Student: The target is a type II toxin-antitoxin system PemK/MazF family toxin from Actinomarinicola tropica.

Target sequence: MMARGDVWVADVELPDQSNPGSTTMRKKHVVELRRQAGRCAVVLASTDRRQGKPTRPFEVRFGEADGSDRDAVIDGRWVYTIPEERLIGAQHVRTFDEQMMERVAEAIAVGLDLL

Starting minibinder: SILAVIFKTKRLVEQGKLTKEETYDALRYLWRNFPRRRRLVNVFAKSLAKKTGDYEGIKKLMEELAAE

In silico complex, binder last:
Amino acid sequence: MMARGDVWVADVELPDQSNPGSTTMRKKHVVELRRQAGRCAVVLASTDRRQGKPTRPFEVRFGEADGSDRDAVIDGRWVYTIPEERLIGAQHVRTFDEQMMERVAEAIAVGLDLL
Amino acid sequence: SILAVIFKTKRLVEQGKLTKEETYDALRYLWRNFPRRRRLVNVFAKSLAKKTGDYEGIKKLMEELAAE
Repeated sequence: MMARGDVWVADVELPDQSNPGSTTMRKKHVVELRRQAGRCAVVLASTDRRQGKPTRPFEVRFGEADGSDRDAVIDGRWVYTIPEERLIGAQHVRTFDEQMMERVAEAIAVGLDLL
Repeated sequence: SILAVIFKTKRLVEQGKLTKEETYDALRYLWRNFPRRRRLVNVFAKSLAKKTGDYEGIKKLMEELAAE
């Protein structure tokens, strides 16, 4: 069984916009893509700040109907690896089905310029 | 899945194994069989135009498909 599709609230080390060259730890919704060698590849989601505008090709929107407590956007450009330990004790939000994960894969392919 | 068809088409174009008309047929297939993913098909069509240099031919094809 693969863990692909689990959505977590986990700490992610991200660039610190206030201090270039430094990082800061942020709690983010992350969509699990793959676990390997003690690390987990994830794609990040944020609150949807563009409601009323078209979904961009590197984006996947999901909301309350999908189990989110707010409208959210997965950004296919935001693929990171994190240590598996970040998921120990992290809040599990839900597991996306295969159809949703296909949308995520498409967004990542666009976001990483793989087409 | 649509990505499987896209990546197979991409590989064949990169290898020089598709004619211009076969490339158009692949885009027609994607457009017609994945009507809910047409934004993605447009992104791929633009990539193919760049890879092949056939900007006007692919642009015209996608306009014709959108008018259906």

Tutor: Every structure and outcome here comes from computation, so better and worse refer to predicted interfaces and not to measured affinities.

Student: What happens with N33R and R39Q in the binder?

Tutor: This mutant is predicted to bind more tightly, and it becomes the parent. In the binder's third helix, R39 hydrogen-bonds to the backbone of target T55. Q39 keeps that bond and also rests against target P57, so the shorter, neutral side chain may fit this loop better. Position 33, in the second helix, makes no lasting target contact either way. Q39 offers the visible explanation, but the substitutions are not separated.

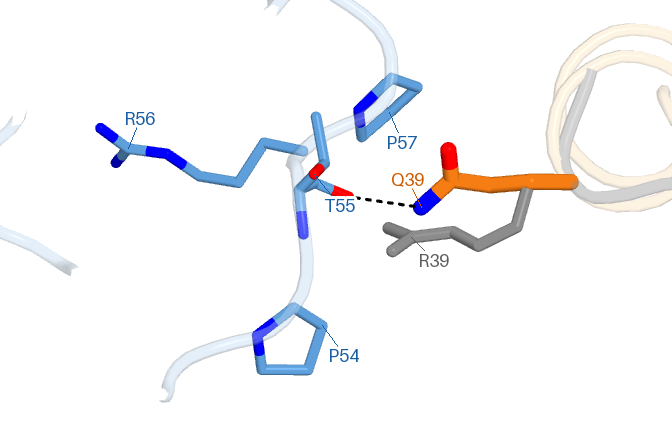
R39Q beside target P54, T55, R56 and P57, with the old side chain gray, the new one orange and target residues blue. Dashes in these pictures mark polar contacts in a single prediction; only those that persist from model to model count as bonds in the text.

Student: How about R37W with Q39M?

Tutor: That pair is predicted to be very harmful. The binder's R37, in a loop, forms a salt bridge with target E106 and lies against target R103 despite their shared positive charge. Tryptophan cannot make that bridge, and methionine lacks the amide of Q39 for bonding to T55. The mutant has no reliable placement on the target, so these losses are inferred from the parent.

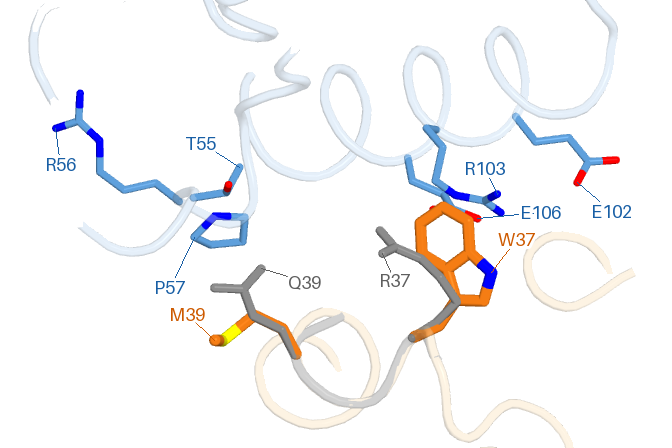
Q39M and R37W, overlaid on the parent's pose, near target T55, R56, P57, E102, R103 and E106.

Student: And I6L, K10R and R37T together?

Tutor: They are expected to reduce affinity sharply, leaving the binding arrangement uncertain. In the binder's first helix, I6 only grazes target L115, while K10 touches L115 and hydrogen-bonds to the backbone of target L114. Arginine keeps the charge but has a different reach and shape. Threonine at 37 gives up the salt bridge, which could also explain the drop.

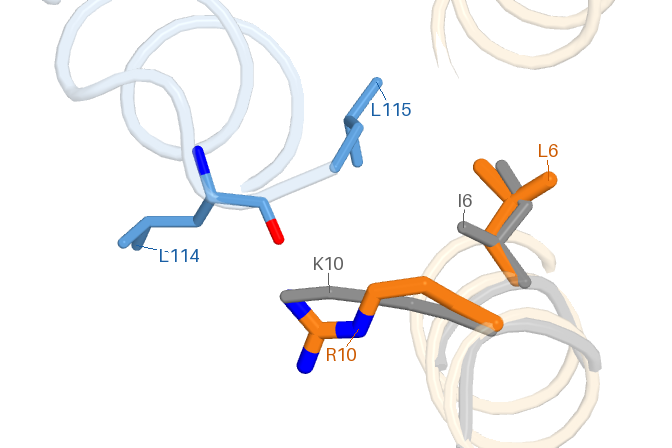
K10R and I6L, overlaid on the parent's pose, near target L114 and L115.

Student: What do K10L, R37M and F44N do?

Tutor: The mutant comes out far behind in the prediction, with no dependable bound structure. Leucine cannot supply the side-chain hydrogen bond of K10, and methionine has no charge to pair with target E106. F44, in the binder's third helix, leans on target L115, and asparagine is a small, polar stand-in for its ring. Any of these could matter.

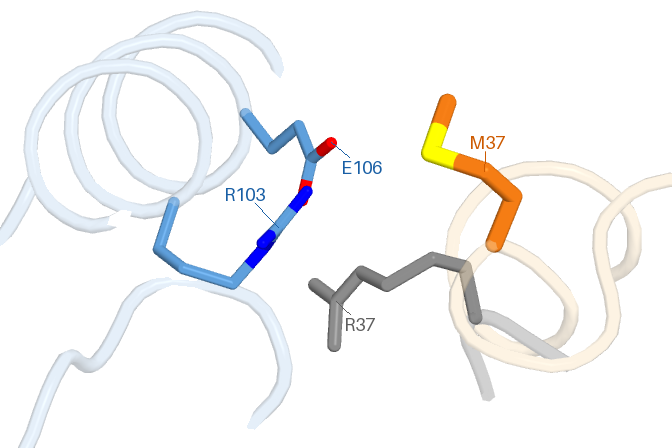
R37M, overlaid on the parent's pose, near target R103 and E106.

Student: Suppose we take L40N and F44Y.

Tutor: Much weaker binding is predicted, and the binder's position becomes unclear. Its L40, in the third helix, sits against target E106, and F44 against L115. A glutamate has a nonpolar stem that leucine can cover. Both substitutions add polar groups, which may be costly to bury here.

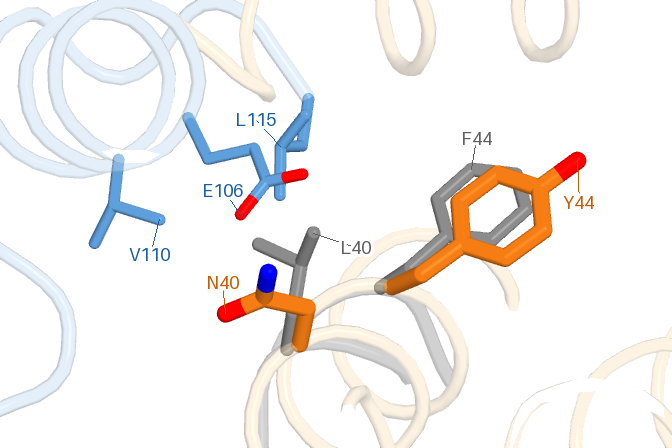
L40N and F44Y, overlaid on the parent's pose, near target E106, V110 and L115.

Student: What about R37L and K51M?

Tutor: These are expected to hurt badly, and no convincing complex emerges. The binder's K51, in the third helix, hardly reaches target L115, so losing the bridge from R37 to E106 is the likelier cause. Still, a charge disappears at 51 too, and R37L is not assessed alone.

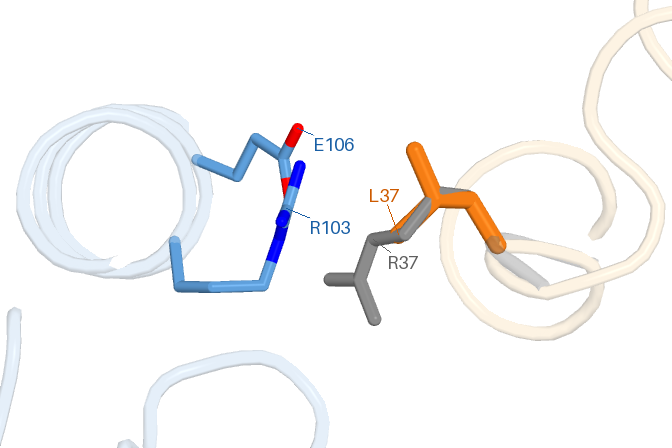
R37L, overlaid on the parent's pose, near target R103 and E106.

Student: How do I2F and F7S fare?

Tutor: They fall far behind the parent in the prediction. In the binder's first helix, I2 touches target E106, and F7 covers target L114 and L115. Serine would leave those leucines without their hydrophobic partner, and a ring at 2 might not fit. The mutant's placement is too doubtful to tell which matters.

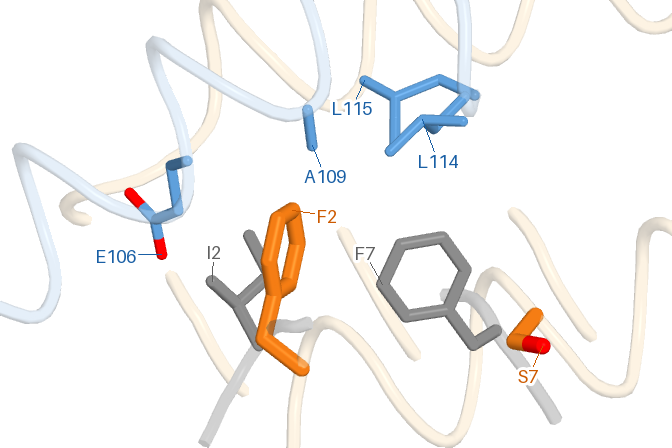
F7S and I2F near target E106, A109, L114 and L115.

Student: And I6F with S47I?

Tutor: That mutant is predicted to bind much more weakly, with no trustworthy docking. S47, in the binder's third helix, hydrogen-bonds to the backbone of target L115, the same residue that I6 brushes. Both replacements are larger, so crowding around this last residue of the target is plausible. Isoleucine also removes the serine hydroxyl.

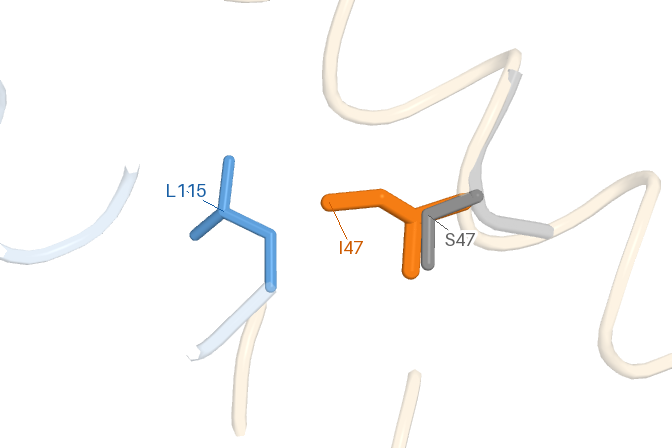
S47I, overlaid on the parent's pose, near target L115.

Student: What comes of L3I, R37N and L40Y?

Tutor: A large loss of affinity is expected, and the bound geometry is unresolved. L3, in the binder's first helix, lies against target A105 and E106, and isoleucine moves its branch closer to the backbone. Tyrosine needs more room than L40, and asparagine cannot replace the charge of R37. The residues around target E106 are thus disturbed from several sides.

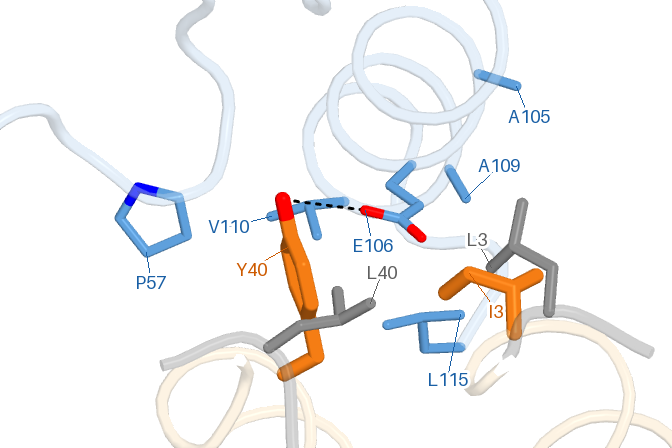
L40Y and L3I near target P57, A105, E106, A109, V110 and L115.

Student: How about T23I, S47A and E56K?

Tutor: This combination is expected to enhance affinity, and all three substitutions pass into the new parent. At binder position 47, the hydrogen bond to the L115 backbone gives way to alanine nestling against that leucine. The bond therefore seems dispensable, and a small nonpolar group may suit the spot where isoleucine was perhaps too big. Positions 23 and 56, in the second and fourth helices, have no persistent target contact before or after, though they could contribute indirectly.

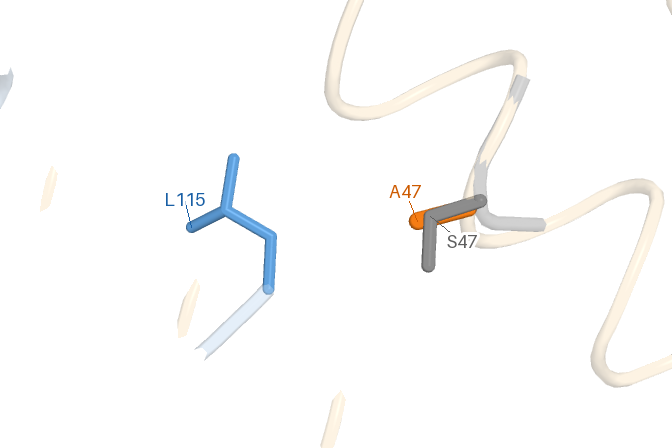
S47A beside target L115.

Student: What happens with Q39L and F44L?

Tutor: They are predicted to be strongly harmful, with no credible binding mode. Leucine at binder position 39 might still touch target P57, but its side chain cannot bond to T55. At 44 it stays hydrophobic but offers target L115 a smaller surface of a different shape. Hydrophobicity alone seems insufficient at one or both positions.

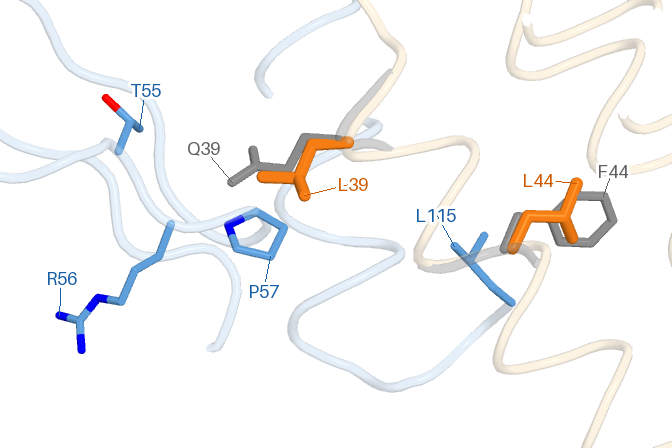
Q39L and F44L, overlaid on the parent's pose, near target T55, R56, P57 and L115.

Student: And K10M with Q39R?

Tutor: The prediction puts this mutant far behind and cannot place it with confidence. Arginine at 39 bonded to target T55 in the starting binder, so its return seems unlikely to explain everything, though it may forfeit the P57 contact. That casts suspicion on K10M, which removes the amino group available to the target's L114 backbone. This remains an inference, since other positions have changed since the start.

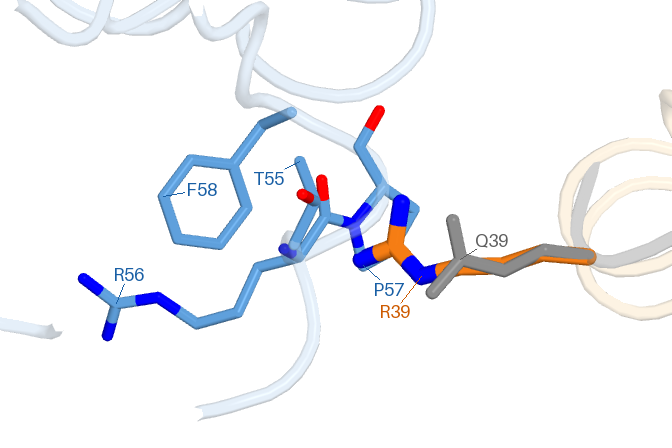
Q39R, overlaid on the parent's pose, near target T55, R56, P57 and F58.

Student: What do L3H, V43L and K51F give?

Tutor: Binding is predicted to be far weaker, and the modelled complex is unreliable. V43, in the binder's third helix, fits among target P57, V110 and L115, where even one extra carbon could crowd. Histidine at 3 brings a polar ring to the spot beside target A105 and E106, while phenylalanine adds bulk at the interface edge near L115. The blame cannot be divided.

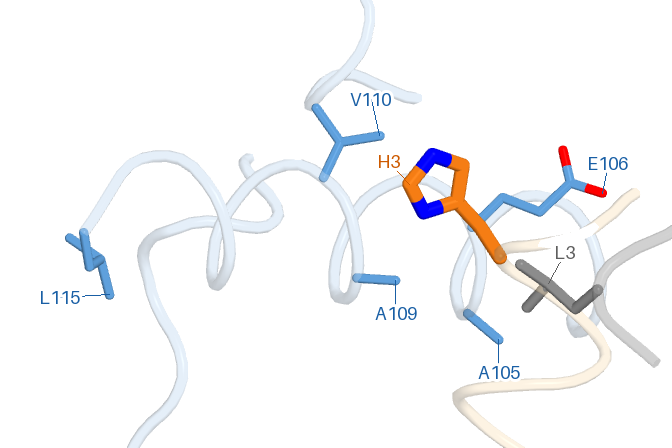
L3H near target A105, E106, A109, V110 and L115.

Student: What about Q15E and N42Q?

Tutor: They are predicted to be harmless but bring no clear gain, so the parent stays. Binder positions 15 and 42, in the first and third helices, have no regular contact with the target in either form. That probably explains why an added charge and a longer amide make so little difference.

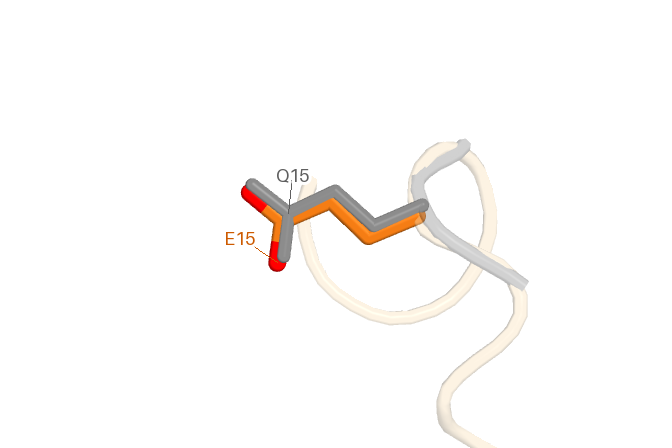
Q15E, with no target residue close enough to be drawn.

Student: And T19S, R36E and K56E?

Tutor: The mutant comes out about level in the prediction and is not kept. Binder loop positions 19 and 36 and helical position 56 do not engage the target steadily before or after. Even a charge reversal right next to R37 is tolerated. Restoring E56 also suggests that E56K contributed little to the earlier gain, unless the effects here cancel.

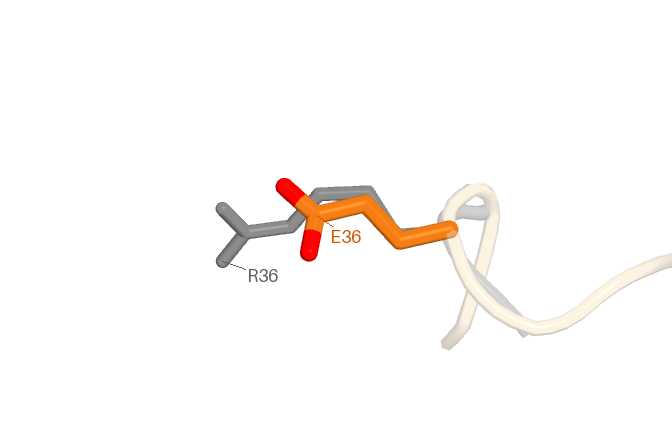
R36E, with no target residue near enough to show.

Student: How do I6V, F7T and K51F turn out?

Tutor: They are expected to hurt severely, leaving the binder without a well-defined position. As with serine, threonine at 7 cannot cover target L114 and L115 the way a phenyl ring does. That is the most obvious loss, although the changes at 6 and 51, both on the fringe of L115, may add to it.

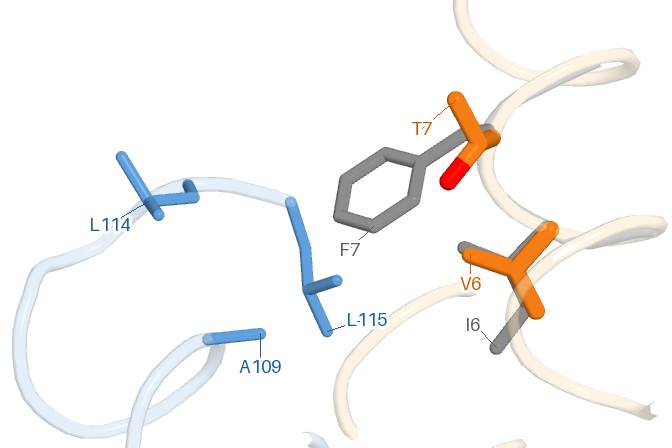
F7T and I6V, overlaid on the parent's pose, near target A109, L114 and L115.

Student: Suppose we take I6Y and Q39E.

Tutor: The pair is expected to reduce affinity greatly. The binder's Y6 does gain contact with target L115 and a hydrogen bond to its backbone, but V43 loses its own contact with that leucine. Meanwhile E39 only skims target T55, without the hydrogen bond or the P57 contact. Charged glutamate cannot donate a hydrogen bond as glutamine can, and tyrosine may push L115 away from V43. New contacts need not make up for those lost.

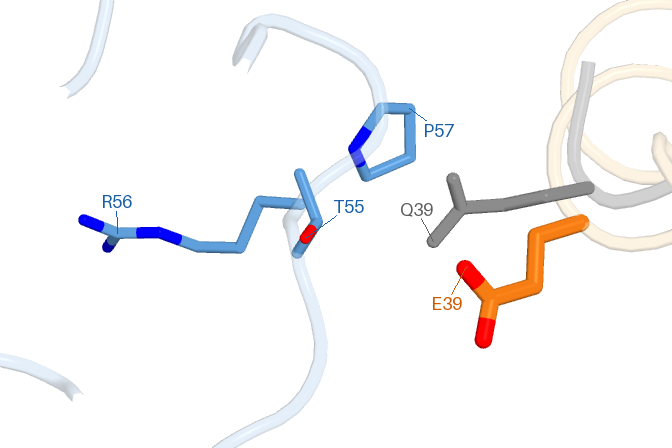
Q39E near target T55, R56 and P57.

Student: What about F7V, Q39N and L40V?

Tutor: This mutant is predicted to bind much more weakly, and where it would sit is uncertain. Each substitution shortens a binder side chain. Valine at 7 may fall short of target L114 and L115, and valine at 40 of E106. Asparagine keeps the amide but may not reach T55 and P57.

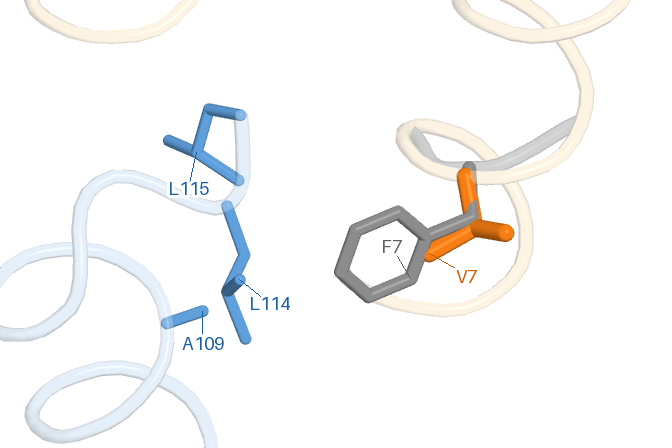
F7V, overlaid on the parent's pose, near target A109, L114 and L115.

Student: Which design is best overall?

Tutor: It is the parent carrying T23I, N33R, R39Q, S47A and E56K. It comes out far ahead of the starting binder in the prediction, with a confidently modelled interface.

Final sequence: SILAVIFKTKRLVEQGKLTKEEIYDALRYLWRRFPRRRQLVNVFAKALAKKTGDYKGIKKLMEELAAE

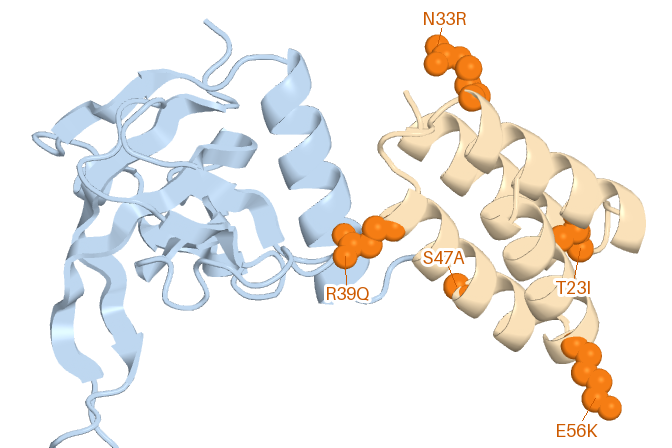
The final complex, with the target pale blue, the binder pale orange and side chains that differ from the start as orange spheres.

Student: So what does this target want from a binder?

Tutor: The predictions favor close hydrophobic packing around the target's terminal leucines: binder F7 on L114 and L115, F44 and a small A47 on L115, and a compact V43 among P57, V110 and L115. Along the target helix, they favor aliphatic I2, L3 and L40 against E106, with L3 also meeting A105. The favored polar anchors are R37 for the salt bridge to E106, K10 for the L114 backbone, and Q39 for the T55 backbone and neighboring P57.

They disfavor mutants that strip those anchors, shrink F7, put polar groups at 3, 40 or 44, or add bulk at 6, 43, 47 or 51. Positions away from the target, such as 15, 19, 36, 42 and 56, look tolerant. Because every mutant combines substitutions, each single-position preference is an inference.